Scientist: The surface this binder covers is a loop and the neighboring helices of a DUF4275 domain-containing protein from Planctomycetaceae. The minibinder, 77 residues long, meets it with its first and third helices.

The target sequence is MMRINSEKLQEFLTSQSVEIVERFDTKTAGKLRSEWKNTFAFGFRVPTGGLFWHVFTYEHAVYITGKQALRRFNEESPVAFVVFPSPSADSTCYYCKAEKMPDFSEYRDDLFVCNRDLDWTMAYTHEEGLGPFYSRKEWQTWYTGS

The starting binder is MNKDPYEVWRLVRRLQREGNKVDEWSEEEAKRFLRRARKLLSEIKDDPNPLIQVAAKLAKDVIEFVQDEMGLTDDDI

Predicted structure:
Amino acid sequence: MMRINSEKLQEFLTSQSVEIVERFDTKTAGKLRSEWKNTFAFGFRVPTGGLFWHVFTYEHAVYITGKQALRRFNEESPVAFVVFPSPSADSTCYYCKAEKMPDFSEYRDDLFVCNRDLDWTMAYTHEEGLGPFYSRKEWQTWYTGS
Amino acid sequence: MNKDPYEVWRLVRRLQREGNKVDEWSEEEAKRFLRRARKLLSEIKDDPNPLIQVAAKLAKDVIEFVQDEMGLTDDDI
């Protein structure tokens, strides 16, 4: 049976023992996605179709990858984080808590994790071997150069 | 003369990519990497340019990451 994108993400979060504290409504999710773009993609034209992680592969935003990214991500607090998928037609956006950060690479699709204040983000891609990308607001040139 | 911040960023980004291969390294390879990375850090750490200061933080982070992974102290390098 074909799954709706929101059901797939909800099932994954549950399988990882992540509590969904709140599913943001469409307006709130849209504001968060816009704030994410303003924070990590300022001045970058995101391609049609909403592949936000291109901001990293085109070297527009500063990021780290690999074990270094996993080290920093696992140091972030698991008690308050936001998760949303990439497709622009999917407004799904969950506010979550967990006992430990899950391995989101097992979702095997585009996924963005951040805190509500957007101090940090982790971006996963659907492409095996590409990403994840960990980044911080304070690393970005438009934030630090002003 | 002032360093070009974008050139510094390219060098630090290269260190980050190289350091993610630490699992493939011998202790001697790790020490060579650390000496190169510490040299770059020493050249940029006191630059007042805020972009270079961020790059210096990233260079320091990769140094600490590699040292932790290999169990190396500053005296070992």

Colleague: All the structures are models, and each swap's effect on binding is computed rather than measured. Every candidate is built on the best design so far, the parent, and compared with it.

Scientist: Binder V54, in helix 3, rests against target W139 and T144. What does V54I do?

Colleague: It ranks about the same, so the parent stays. Isoleucine only grazes target E138, W139 and T141, while binder P5 and Y6 pick up target W142. The extra carbon seems to offer little.

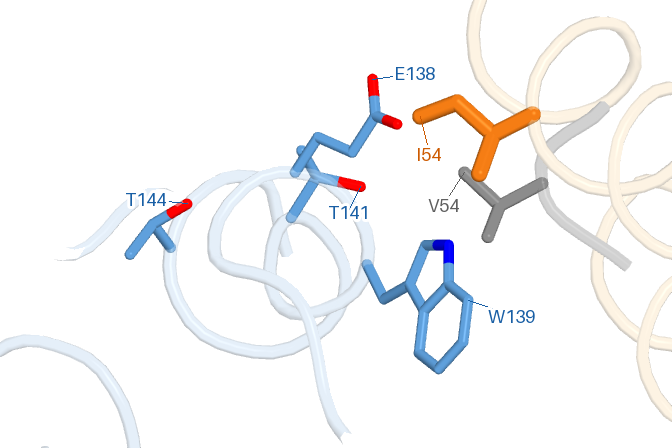
V54I near target E138, W139, T141 and T144, with the old side chain gray, the new one orange and target residues blue. In every panel, a dashed line is a polar contact in that particular model; the text follows the consensus of the predictions, so the two can differ.

Scientist: In helix 1, binder N20 hydrogen-bonds to the backbone of target T65 and Q68, and also bonds to and lies against the Q68 side chain. How about N20Q?

Colleague: That candidate is predicted to bind far worse, and its position on the target is uncertain. Glutamine keeps the amide, but its extra length probably spoils the hydrogen-bond geometry.

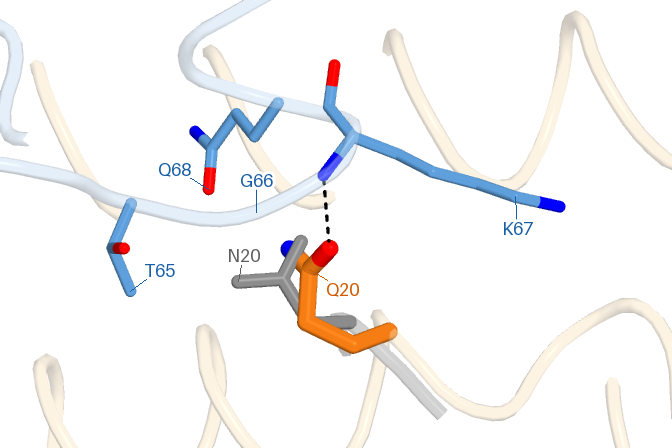
N20Q beside target T65, G66, K67 and Q68.

Scientist: Binder F65, in helix 3, lies against target K67 and Q68. What happens with F65S?

Colleague: It ranks far lower, with no reliable placement. Serine is probably too small and polar to cover the carbon stems of those side chains as the ring does.

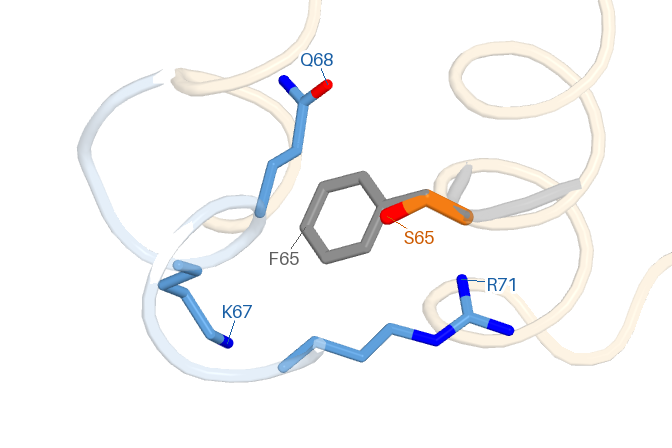
F65S laid onto the parent's pose, with target K67, Q68 and R71.

Scientist: Back at binder V54, against target W139 and T144, what about V54A?

Colleague: The ranking is essentially unchanged, and valine stays. Alanine just brushes target W139. Binder Q16 gains contacts with target T65 and Q68, and binder L58 with target I64, while binder R13 loses its backbone bond to target Y63. Position 54 appears tolerant of modest size changes.

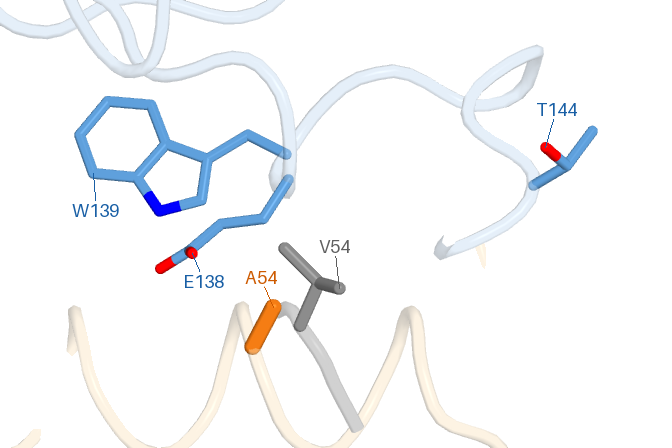
V54A with target E138, W139 and T144.

Scientist: Binder Q16, in helix 1, hydrogen-bonds through its backbone to target Q68. How does Q16L fare?

Colleague: It is predicted to bind better and becomes the parent. Leucine keeps the backbone bond and settles against target I64, a hydrophobic pairing that may explain the gain. Elsewhere, binder Y6 meets target W142, and binder R13 loses its bond to the target Y63 backbone.

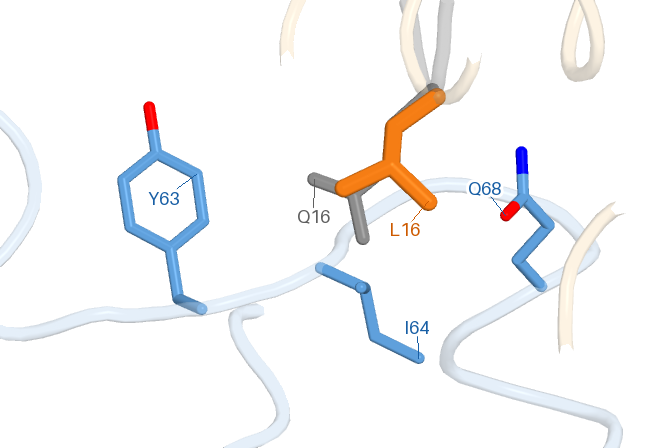
Q16L with target Y63, I64 and Q68.

Scientist: Binder W9, in helix 1, now touches target V62 and W142. What comes of W9R?

Colleague: This one ranks lower and is set aside. Arginine keeps the contact with target W142 and bonds to the backbone of target E59 and H60, while binder R13 adds backbone bonds to target E59 and A61. Those gains may not repay the lost hydrophobic cover on target V62.

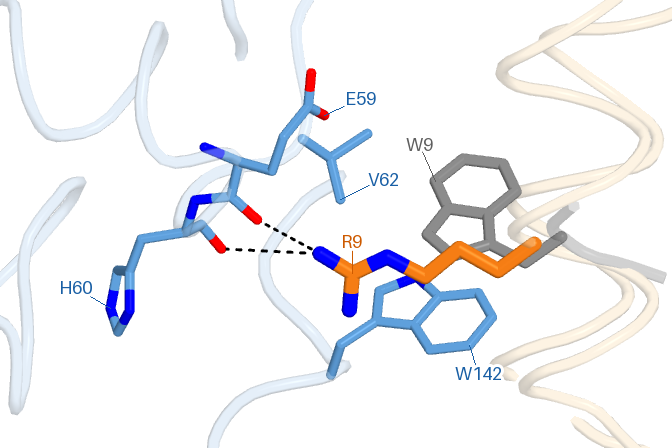
W9R among target E59, H60, V62 and W142.

Scientist: Binder D74 sits in a loop, without lasting target contact. And D74E?

Colleague: It ranks about level, leaving the parent in place. Glutamate finds no steady partner either, so the added length presumably matters little.

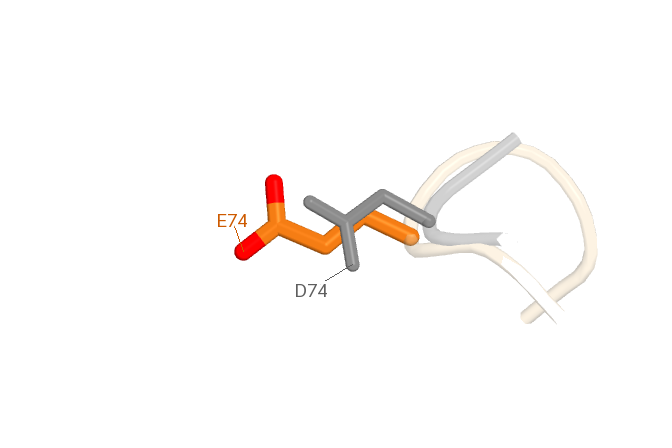
D74E, with no target residue near enough to draw.

Scientist: Binder L16 leans on target I64 and has that backbone bond to target Q68. What does L16M give?

Colleague: A candidate predicted to bind worse, so leucine remains. Methionine makes the same contacts, which leaves the drop unexplained, though its greater flexibility could be a cost.

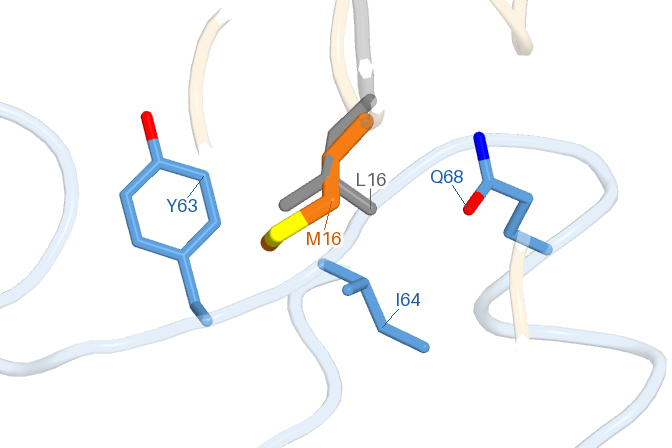
L16M with target Y63, I64 and Q68.

Scientist: In this parent, binder F65 covers target K67, Q68 and R71. What about F65G?

Colleague: It ranks far lower, and no dependable arrangement emerges. Like serine, glycine removes the ring's broad packing surface, the likely problem, and it may also loosen the helix.

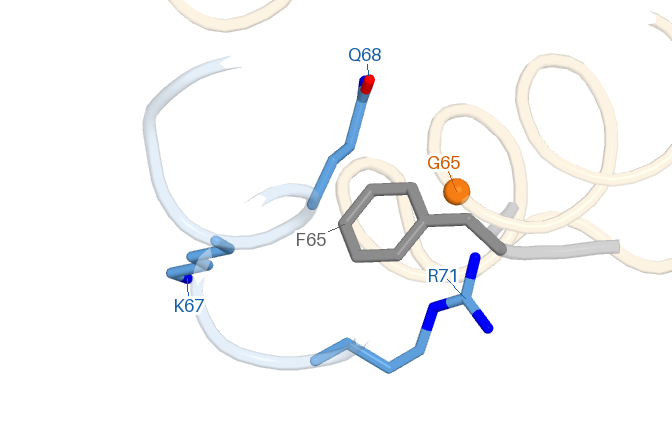
F65G beside target K67, Q68 and R71.

Scientist: Binder D23, in helix 1, forms a salt bridge with target K67. How does D23W compare?

Colleague: It is predicted to bind far worse. Tryptophan makes no lasting contact, and the binder shifts. Its N20 picks up target T65, but its L16 backbone bond and N20 packing with target Q68 disappear, as does its V54 contact with target W139. The charge pair probably helps hold helix 1 in position.

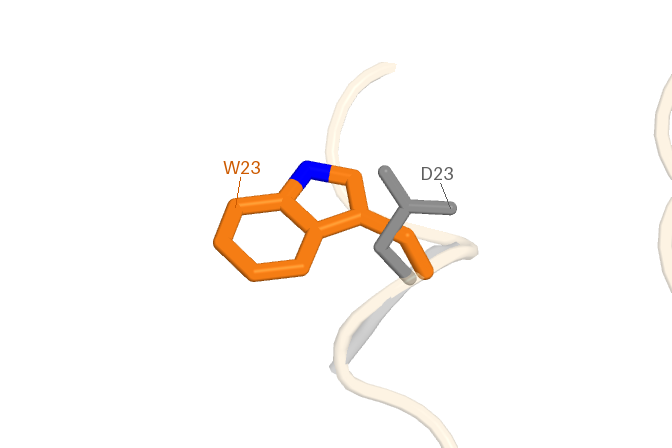
D23W with the parent laid onto the new pose and no target residue near enough to draw.

Scientist: Binder R13, also in helix 1, pairs with the negative charge of target E59. What happens with R13H?

Colleague: The candidate ranks far lower. Histidine touches target V62 and Y63 and bonds to the latter's backbone, while binder W9 and N20 gain packing. But the salt bridge is gone, and a shorter, mostly neutral side chain apparently cannot make up for it.

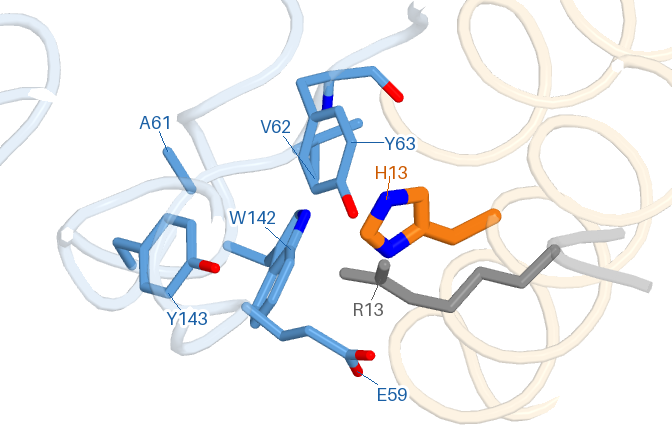
R13H with nearby target residues, including E59, V62 and Y63.

Scientist: In helix 3, binder D61 makes a salt bridge with target R72. And D61A?

Colleague: Far worse binding is predicted, with no trustworthy pose. Alanine cannot complement the arginine's charge, which suggests that this pair is another anchor.

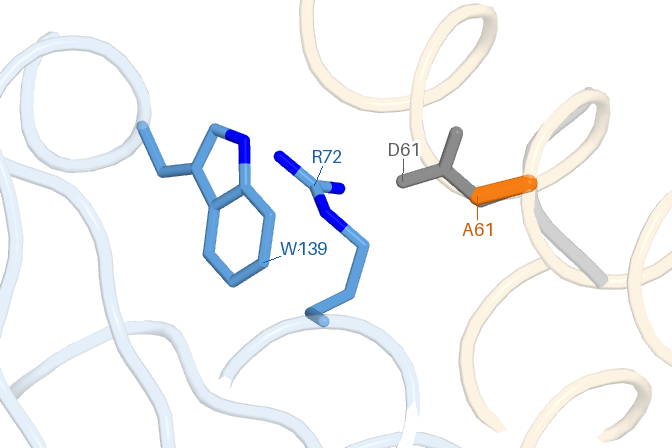
D61A laid onto the parent's pose, with target R72 and W139.

Scientist: Binder E64, on the same helix, only skims target R71. What does E64D do?

Colleague: It ranks far lower. Aspartate still skims that arginine, and binder N20 moves its packing from target Q68 to T65. The contacts hardly explain so large a loss; aspartate's weaker preference for helices might contribute.

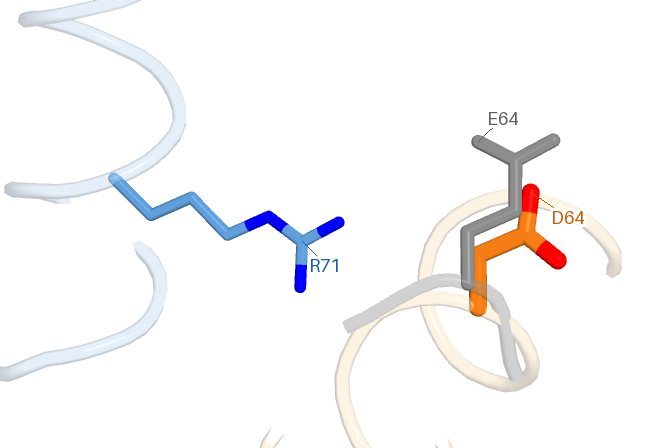
E64D near target R71.

Scientist: Binder F65 still spans target K67, Q68 and R71. How about F65T?

Colleague: Threonine there is predicted to bind far worse, and the binder cannot be placed with confidence. Taken with serine and glycine, this suggests that the site needs a large nonpolar surface.

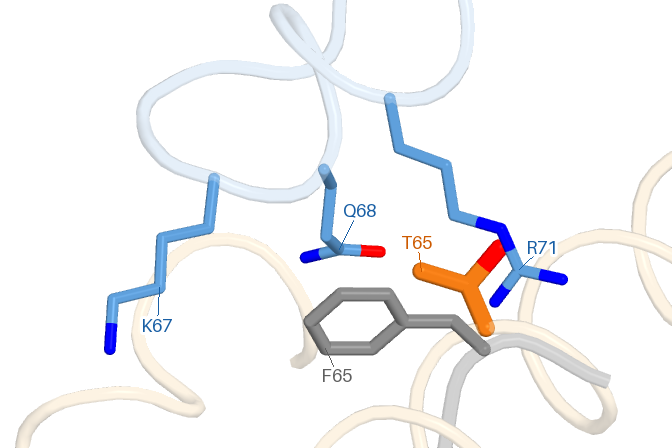
F65T beside target K67, Q68 and R71.

Scientist: Binder E69, in helix 3, has a salt bridge to target K67. What follows from E69D?

Colleague: It ranks far lower than the parent. The bridge survives, and binder N20 again trades packing on target Q68 for T65. The contacts offer no clear cause, but shorter reach or a less stable helix could be responsible.

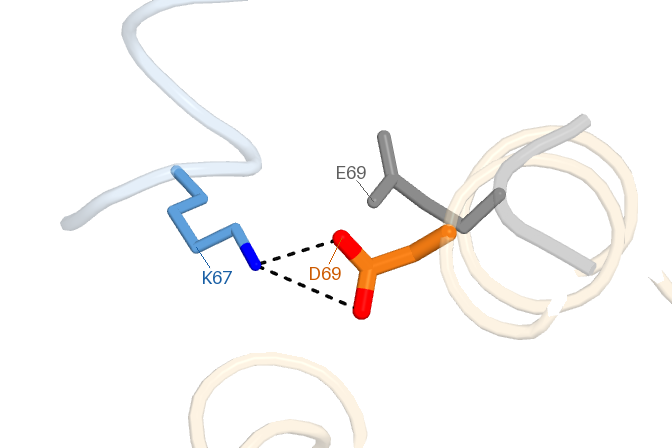
E69D with target K67.

Scientist: Binder W9 contacts target V62 and W142, while binder A55, in helix 3, has no steady target partner. What about W9R/A55M?

Colleague: The pair ranks higher, and both swaps carry forward. Arginine bonds to the target E59 backbone and touches target W142, as binder P5 now does. Methionine reaches target V62 and W142. Since W9R alone ranks lower on the same parent, methionine plausibly restores the hydrophobic cover that tryptophan gave. Without A55M alone, it is unclear whether arginine adds anything.

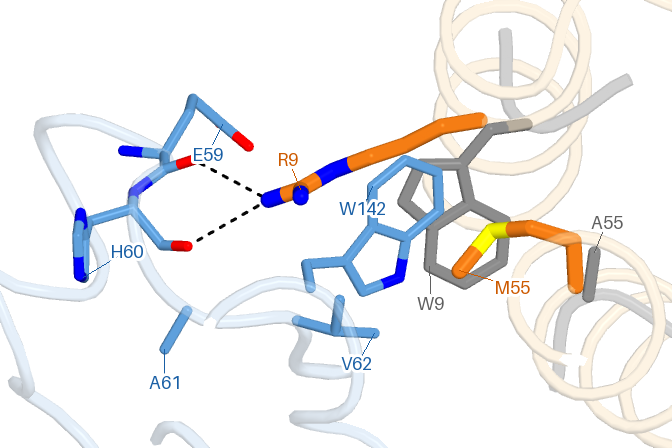
W9R/A55M among target E59, H60, A61, V62 and W142.

Scientist: Binder L16 retains its contact with target I64 and its backbone bond to target Q68. How does L16F fare?

Colleague: It is predicted to bind far worse. Phenylalanine keeps both interactions and also presses on target Q68, so lost contacts are not the explanation. The rigid ring may be too bulky, and the methionine result also hints that leucine's shape matters.

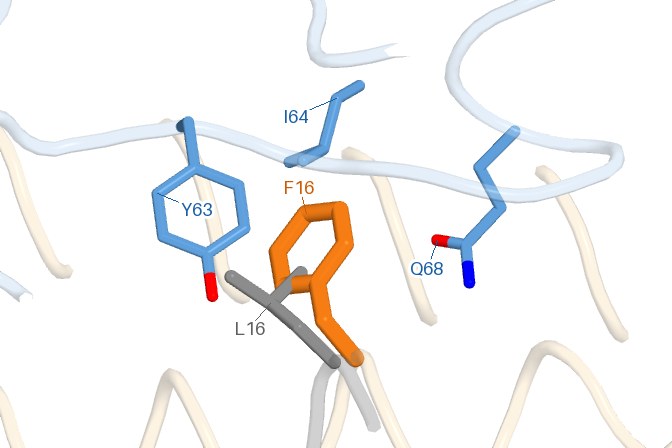
L16F with target Y63, I64 and Q68.

Scientist: The binder's own V62, in helix 3, makes glancing contact with target Q68. What does V62S do?

Colleague: That candidate ranks higher and becomes the parent. Serine hydrogen-bonds to target Q68, and its hydroxyl probably suits that amide better than valine's methyl groups do. Binder L58 gains target I64, while binder P5, Y6 and R9 let go of target W142.

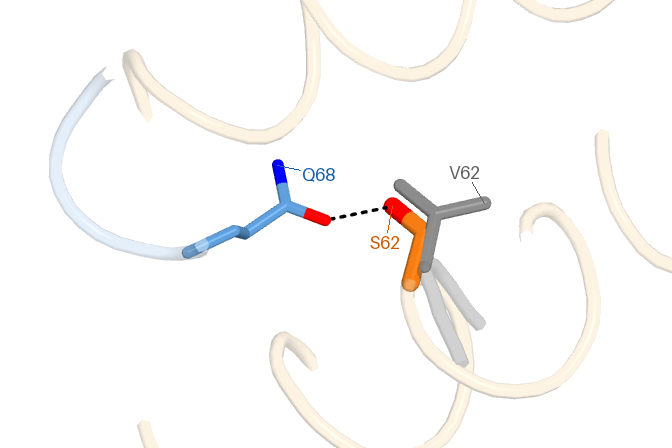
Binder V62S beside target Q68.

Scientist: Which design comes out best overall?

Colleague: The one carrying W9R/Q16L/A55M/V62S. It is predicted to bind far better than the starting design, and its interface is modelled with confidence.

Its sequence is MNKDPYEVRRLVRRLLREGNKVDEWSEEEAKRFLRRARKLLSEIKDDPNPLIQVMAKLAKDSIEFVQDEMGLTDDDI

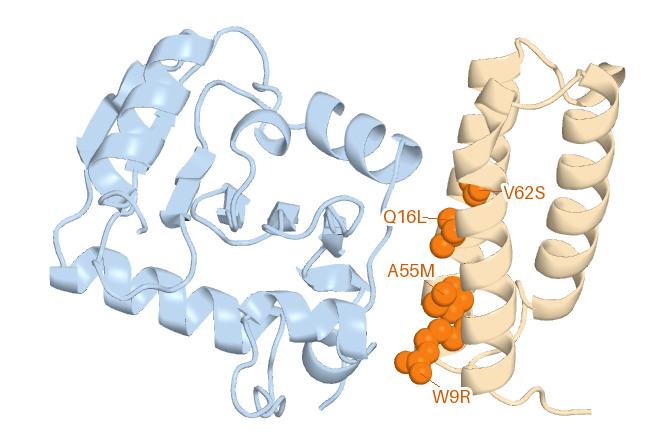
The whole final complex, with the target pale blue, the binder pale orange and side chains that differ from the start as orange spheres.

Scientist: So what does this target want from a binder?

Colleague: The predictions favor complementary charges around a closely fitted center. On the binder, that means R13 facing target E59, and D23 and D61 facing target K67 and R72. Binder D68 also pairs with target R71, though no swap tests it. Around target I64 and Q68, they favor binder L16 for hydrophobic fit, N20 for short-reach hydrogen bonds, S62 as a small polar partner and F65 as a broad cover.

Binder R9 is favored only together with M55, although the methionine's contacts are not among the steady ones in the final model. Binder L51, V54 and L58 supply nonpolar packing near target W139 and T141, with some freedom of size at 54.

The predictions argue against removing the salt bridges, shrinking binder F65, lengthening binder N20, or putting methionine or phenylalanine at binder position 16. They also disfavor shortening binder E64 or E69 to aspartate, even though the charge stays the same.